TEN1 is a subunit of the CST complex, which helps maintain telomeres. The site considered here runs along one of its helices and takes in nearby loops and strand residues.

Target sequence: MLPAAGAYHFLWEINSALIPEGETLRTFGRLCSYNTVSSEAILTAQHTSVQYQIRICTKFVEPFQAQLGSVYIVLGETEYGESEEVVVKARVFTCAEGINLQLLQKAIEEQRKYFHERKKNLEVNPS

Starting minibinder, 63 residues: SREREEEFLRELLHSFVEEFPSEDGGPRVALYDENGELVSVIPLEVVSEELERIARRLVAELQ

Computed backbone of the complex, before any changes:
């Protein structure tokens, strides 16, 4: 299933795939750090016992009240820096207070599965 | 809270549901493939019921 513009991507999908610069996407993770001087936040998520991180440029969503350890939902565009590490330039940066990160991950996986199976059943017609 | 998590999941799961208007049958959801071609038309209530069941199941499983 190809992701649409603004579709959810997990942190490990962003870090392990070549995402075009300027691609609009949604992602989420736990706010690990926030540097107000550089307008940079770090979100983290764990997948298969590996921790992934992504850098968020918060310049266009400041000011906001940072709640370290909380889950944040991000909508924004990708940008690559000098290290070729991806940065998401946030246009929306919203705290999802109290939401279990693993629960969000599973929900997206189940939705993808449901719609994929609906499409697969219909596409069997050509075979 | 569970109610808040379930509501948030419900909203998230519905975020990419496209509606297809219908004169007589009520709202429908259209599914499109990677090429933009229509694959299926499903009553909105059927899709919504399944997504809500997913949300409730997931919240219950993480107790």
């Amino acid at each position: 299933m190809l992701p649409a513009a603004g579709a959810y991507h997990f942190l490990w999908e962003i870090n392990s795939a070549l995402i075009p610069e300027g691609e609009t996407l949604r992602t989420f993770g736990r706010l690990c750090s926030y540097n107000t001087v550089s307008s940079e936040a770090i979100l983290t998520a764990q997948h298969t016992s590996v921790q992934y991180q992504i850098r968020i440029c918060t310049k266009f969503v400041e000011p906001f009240q940072a709640q370290l350890g909380s889950v944040y939902i991000v909508l924004g565009e990708t940008e690559y820096g000098e290290s070729e590490e991806v940065v998401v330039k946030a246009r929306v940066f919203t705290c999802a207070e109290g939401i279990n990160l693993q629960l969000l991950q599973k929900a997206i996986e189940e939705q993808r599965k449901y719609f994929h199976e609906r499409k697969k059943n219909l596409e069997v017609n050509p075979s | 809270s569970r109610e808040r998590e379930e509501e948030f999941l419900r909203e998230l799961l519905h975020s990419f549901v496209e509606e297809f208007p219908s004169e007589d049958g009520g709202p429908r959801v259209a599914l499109y493939d990677e090429n933009g071609e229509l694959v299926s038309v499903i009553p909105l209530e059927v899709v919504s019921e399944e997504l809500e069941r997913i949300a409730r199941r997931l919240v219950a499983e993480l107790q």

All structures and binding outcomes below are computed, and none has been measured.

## Round 1: E50D

Problem: The binder's Glu50, in helix 2, rests against the target's Tyr114. Would E50D loosen the starting design's grip?

Solution: No, its predicted grip tightens, making this the running best. Asp50 adds a hydrogen bond to Tyr114 and a salt bridge to target Arg118, while binder Leu51 and Ile54 also settle against Tyr114. The shorter acid probably lets the helix sit closer.

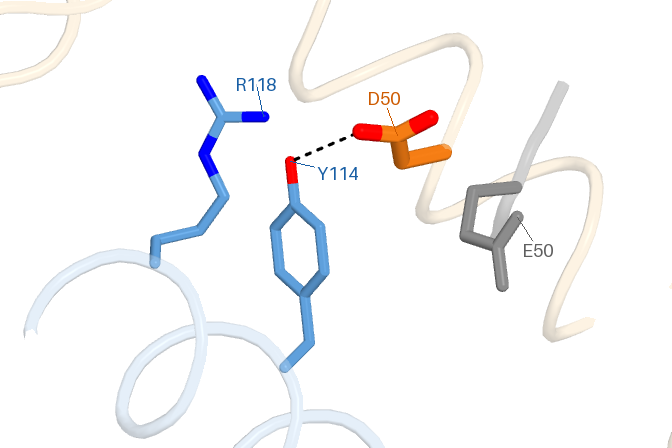
E50D beside Tyr114 and Arg118, with the old side chain gray, the new one orange and target residues blue. Here and below, any dashes link polar atoms that lie close in one sampled model; the discussion ignores those that don't recur across predictions.

## Round 2: F16N+S48P

Problem: Binder loop residue Phe16 contacts target Ala7, Tyr8 and Gln111, while Ser48, in binder helix 2, has no steady partner. Which direction does binding move with F16N+S48P?

Solution: Sharply downward, in the prediction. No reliable pose emerges. Losing the aromatic ring could be responsible, as could putting proline in a helix.

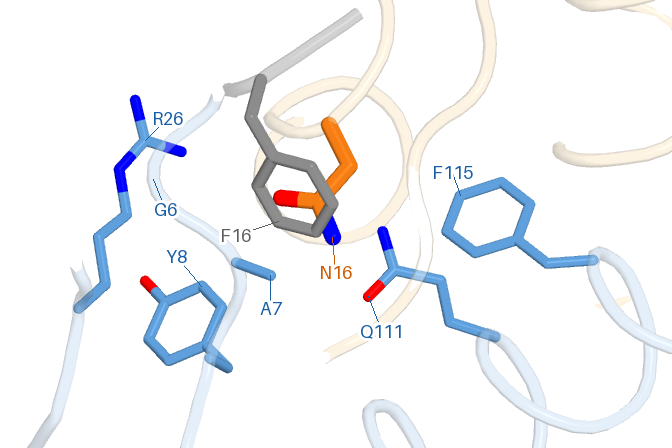
F16N near target Ala7, Tyr8 and Gln111.

## Round 3: L9F+F16L

Problem: Binder Leu9, in helix 1, touches target Leu103, and binder Phe16 lies against target Tyr8 and its surroundings. Is binding gained or reduced with L9F+F16L?

Solution: Predicted binding is greatly reduced. Both positions stay hydrophobic, so shape may matter, but the binder's placement is too uncertain to tell.

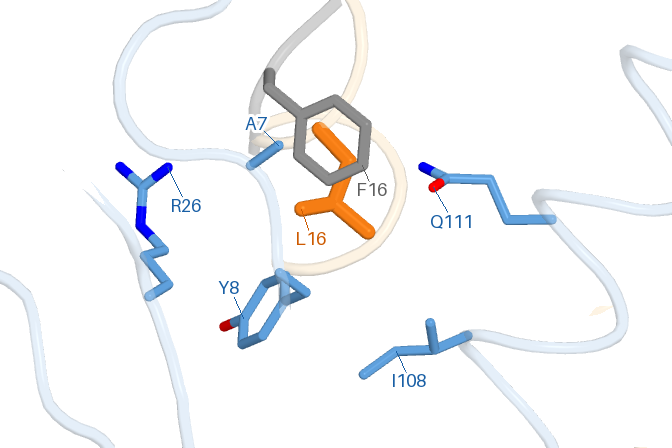
F16L, overlaid on the earlier design's pose, near target Ala7, Tyr8 and Gln111.

## Round 4: L13G+F16L

Problem: Binder Leu13, in helix 1, meets target Ala107 and Gln111, and its backbone hydrogen-bonds to Gln111, which binder Phe16 also touches. Would L13G+F16L be preferred over the running best?

Solution: No, the running best is expected to bind far better. The variant finds no dependable position. Glycine removes a side chain and tends to destabilize helices, though either mutation could be at fault.

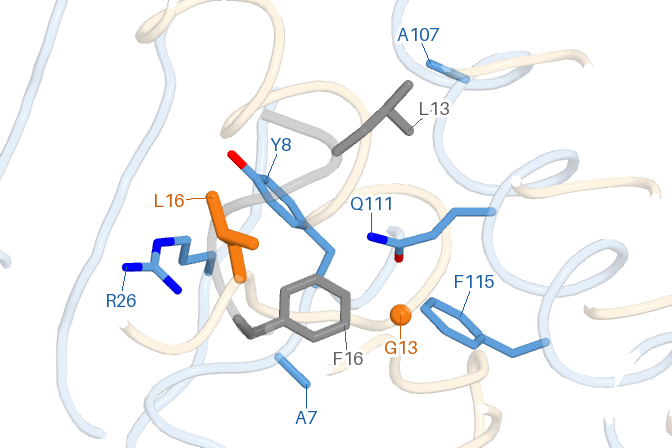
L13G+F16L, overlaid on the earlier design's pose, near target Tyr8, Ala107 and Gln111.

## Round 5: L13I+F16Y

Problem: Binder Leu13 and Phe16 together cover target Ala7, Tyr8, Ala107 and Gln111. Would L13I+F16Y lose grip?

Solution: Yes, its modelled grip loosens. Both swaps are chemically mild, and without a trustworthy pose the cause remains open.

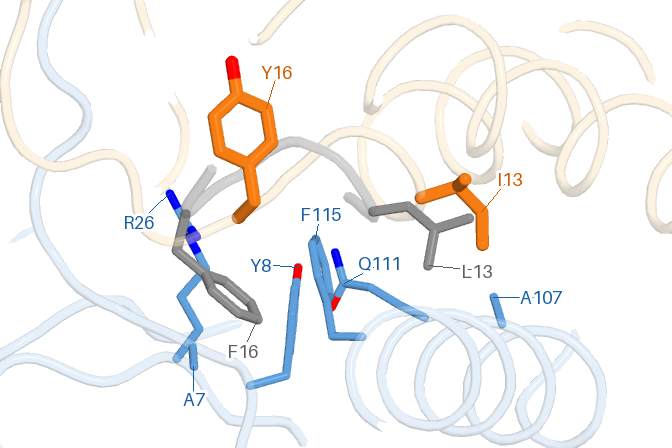
L13I+F16Y near target Tyr8, Ala107 and Gln111.

## Round 6: F16Q+I42P

Problem: Binder Phe16 contacts target Ala7, Tyr8 and Gln111, and binder Ile42, in strand 3, leans on target Arg118. Which way does binding move with F16Q+I42P?

Solution: Upward, by the prediction, and both mutations carry forward. Gln16 still touches Tyr8 and Gln111 and hydrogen-bonds to the target backbone at Gly6 and Tyr8. Pro42 keeps the Arg118 contact. Glutamine may have the reach to satisfy the target loop's exposed backbone, although neither mutation is tested alone.

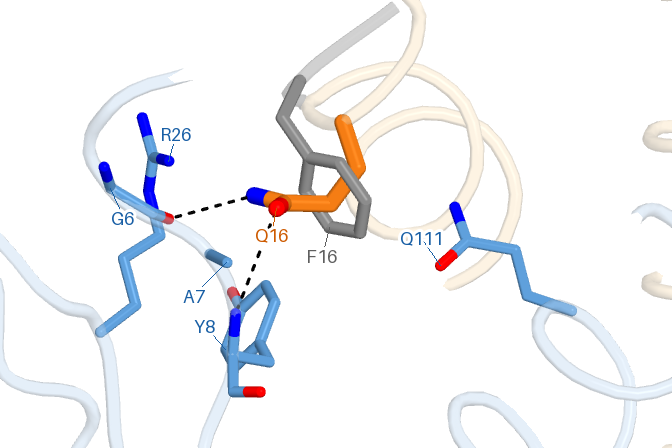
F16Q near target Gly6, Tyr8 and Gln111.

## Round 7: Q16V+L58R

Problem: Binder Gln16 bonds to the target loop, while binder Leu58, in helix 2, sits against target Lys106, Ala107 and Glu110. Does Q16V+L58R gain or reduce binding?

Solution: It greatly reduces computed binding, leaving the pose unresolved. Valine's side chain cannot hydrogen-bond, and arginine would bring positive charge near Lys106. Either might hurt.

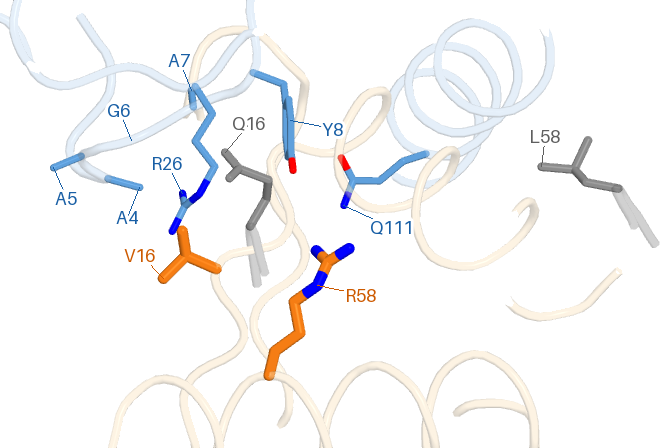
Q16V+L58R, overlaid on the earlier design's pose, with target Gly6, Tyr8 and Gln111.

## Round 8: V46I

Problem: Binder Val46, in helix 2, only grazes target Tyr114 and Arg118. Would V46I be preferred over the running best?

Solution: No, the running best is predicted to bind far better. Ile46 brushes only Tyr114, and helix 1 trades contacts: binder Leu12 gains target Leu104, for example, while binder Leu9 loses target Ala107. The added carbon may nudge the whole binder, but the contacts do not explain so large a drop.

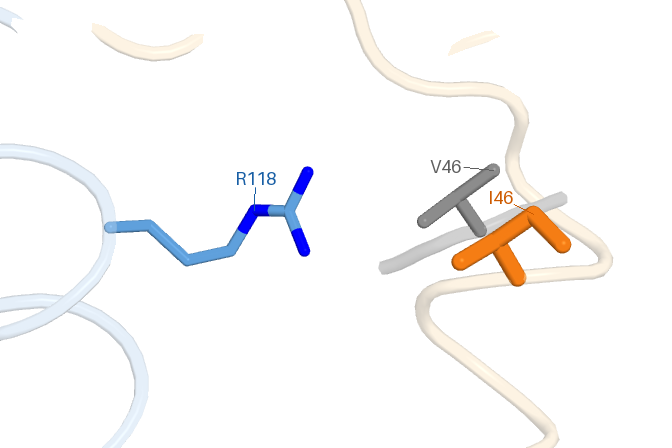
V46I beside target Arg118.

## Round 9: E18R+L58A

Problem: Binder Glu18, in strand 1, has no consistent contact, while binder Leu58 meets target Lys106, Ala107 and Glu110. Would E18R+L58A lose grip?

Solution: Yes, its predicted grip loosens greatly, and no convincing pose remains. Alanine probably leaves a gap against the target helix, though the charge reversal may contribute.

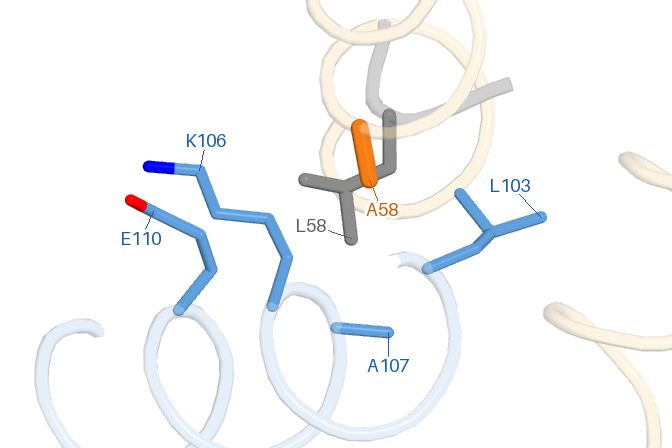
L58A near target Lys106, Ala107 and Glu110.

## Round 10: D50E

Problem: Binder Asp50 hydrogen-bonds to target Tyr114 and pairs with target Arg118. Which direction does binding move with D50E?

Solution: Steeply downward, as modelled. Glu50 still touches Tyr114, but both polar links vanish, and binder Leu51 and Ile54 leave the ring. This mirrors round 1 and suggests that side-chain length matters even when charge is unchanged.

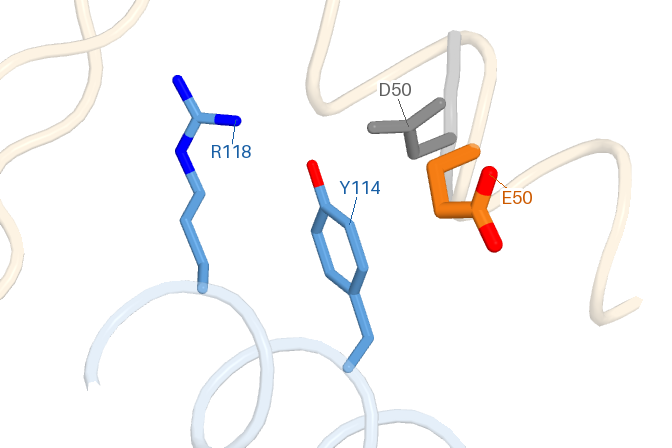
D50E beside target Tyr114 and Arg118.

## Round 11: E5I+P42E

Problem: Binder Glu5, in helix 1, lies against target Ile99 and Leu103, and binder Pro42 against target Arg118. Is binding gained or reduced with E5I+P42E?

Solution: Predicted binding is gained, giving a new running best. Glu42 forms a salt bridge with Arg118, while Ile5 only skims target Gly98, Ile99 and Leu103. Among other shifts, binder Ser15 picks up target Tyr8 and Gln111. The benefit could come from the new charge pair, from removing a charge beside a hydrophobic patch, or both.

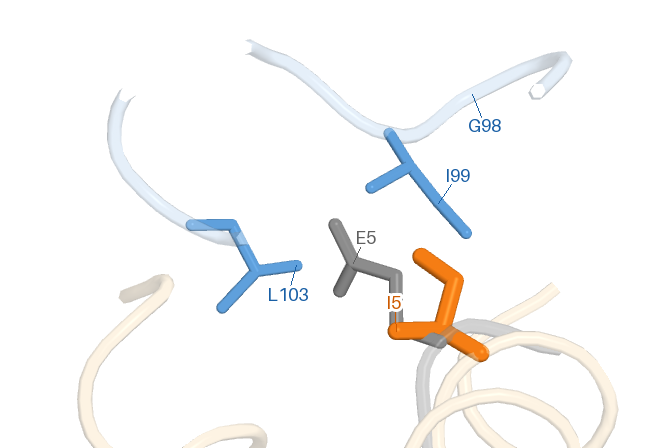
E5I near target Gly98, Ile99 and Leu103.

## Round 12: I54F

Problem: Binder Ile54, in helix 2, nestles against target Glu110 and Tyr114. Would I54F be favored over the running best?

Solution: No, the running best has far stronger computed binding. The variant cannot be placed reliably, perhaps because the ring is too bulky to fit between the helices.

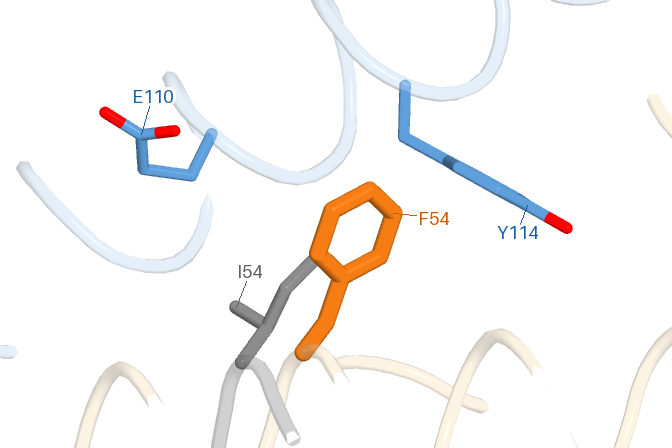
I54F beside target Glu110 and Tyr114.

## Round 13: L12V+S15N

Problem: In binder helix 1, Leu12 contacts target Tyr8, Ala107 and Ile108. Binder Ser15 touches Tyr8 and hydrogen-bonds to target Gln111. Would L12V+S15N lose grip?

Solution: Yes, its expected grip loosens. Val12 retains only Tyr8, while Asn15 trades Gln111 for hydrogen bonds with target Tyr8 and Arg26. The new polar links may not repay the lost hydrophobic packing.

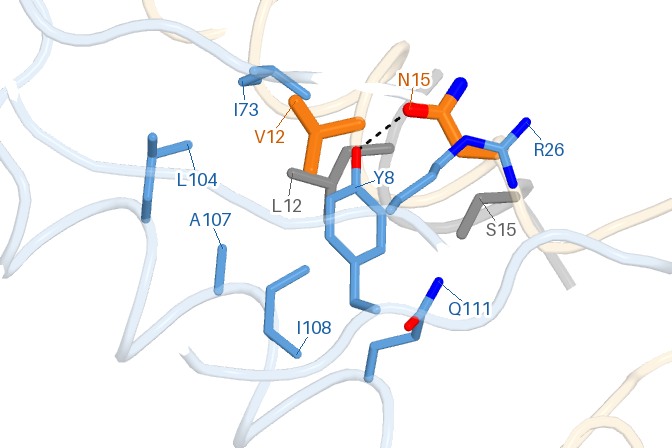
L12V+S15N near target Tyr8, Arg26, Ala107, Ile108 and Gln111.

## Round 14: L31S

Problem: Binder Leu31, in strand 2, presses on target Phe115 and Arg118. Which way does binding move with L31S?

Solution: Far downward, in the prediction. Ser31 reaches only Phe115, and binder Ser15 loses target Tyr8 and Gln111. A small polar side chain probably underfills this spot.

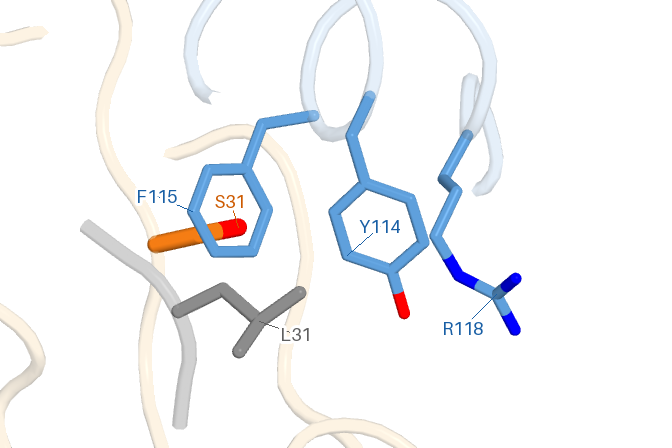
L31S near target Tyr114, Phe115 and Arg118.

## Round 15: L31V

Problem: Binder Leu31 still spans target Phe115 and Arg118 in the running best. Is binding gained or reduced with L31V?

Solution: Modelled binding is greatly reduced. Val31 also keeps Phe115 and loses Arg118, suggesting that hydrophobicity is insufficient without leucine's reach.

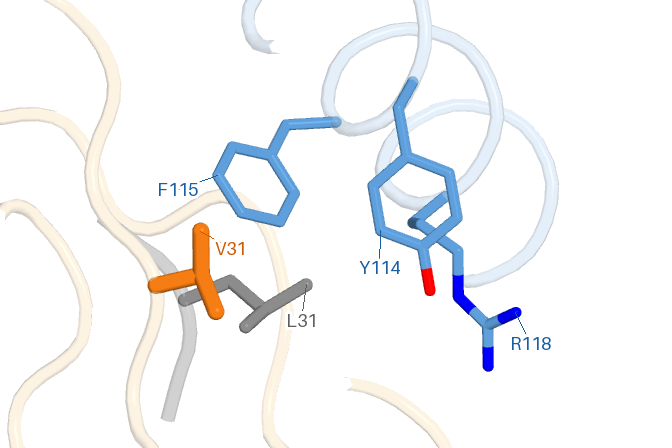
L31V near target Tyr114, Phe115 and Arg118.

## Round 16: L13V+E42V

Problem: Binder Leu13 engages target Gln111, and binder Glu42 pairs with target Arg118. Would L13V+E42V be preferred over the running best?

Solution: No, the running best is predicted to bind far better. The variant's pose is uncertain. Valine cannot form the salt bridge and suits helices less well than leucine, so both mutations may cost something.

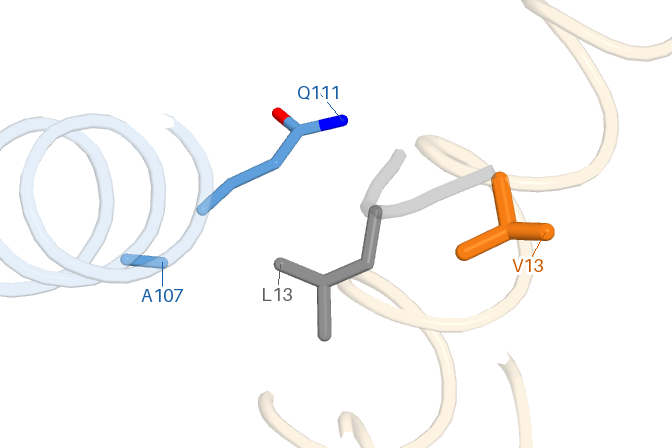
L13V beside target Ala107 and Gln111.

## The overall best

The best design comes from round 11. It differs from the start by E5I+F16Q+I42E+E50D and is predicted to bind far better, with a confidently modelled interface.

Final sequence: SRERIEEFLRELLHSQVEEFPSEDGGPRVALYDENGELVSVEPLEVVSEDLERIARRLVAELQ

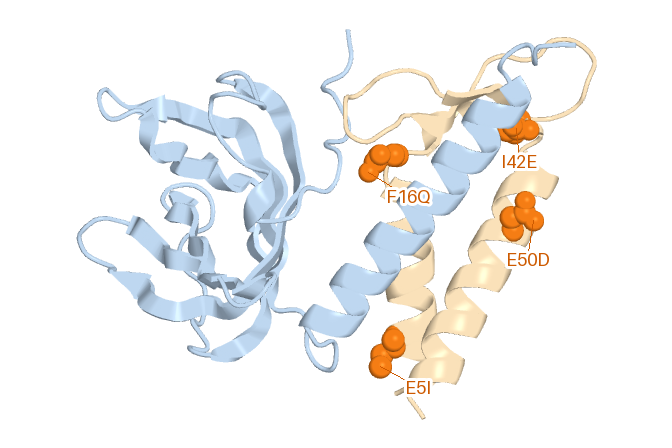
The whole final complex, with the target pale blue, the binder pale orange and side chains that differ from the start as orange spheres.

## What TEN1 wants from a binder

The predictions favor a closely fitted hydrophobic face. Binder Phe8, Leu9, Leu12, Leu58 and Leu62 cover the patch around target Ile99, Leu103 and Ala107. Further along, binder Leu13, Ile54 and Leu31 meet target Gln111, Tyr114 and Phe115, respectively.

Around that face, they favor polar binder side chains of suitable length: aspartate at 50 for target Tyr114, glutamate at 42 for target Arg118, and glutamine at 16 for the backbone of target Tyr8. Of these, only the aspartate is tested in isolation.

Single mutations argue against shortening binder Leu31, lengthening Asp50, or enlarging Val46 or Ile54. Paired mutations suggest, less firmly, avoiding smaller, beta-branched or charged replacements for the binder's leucines at 12, 13 and 58.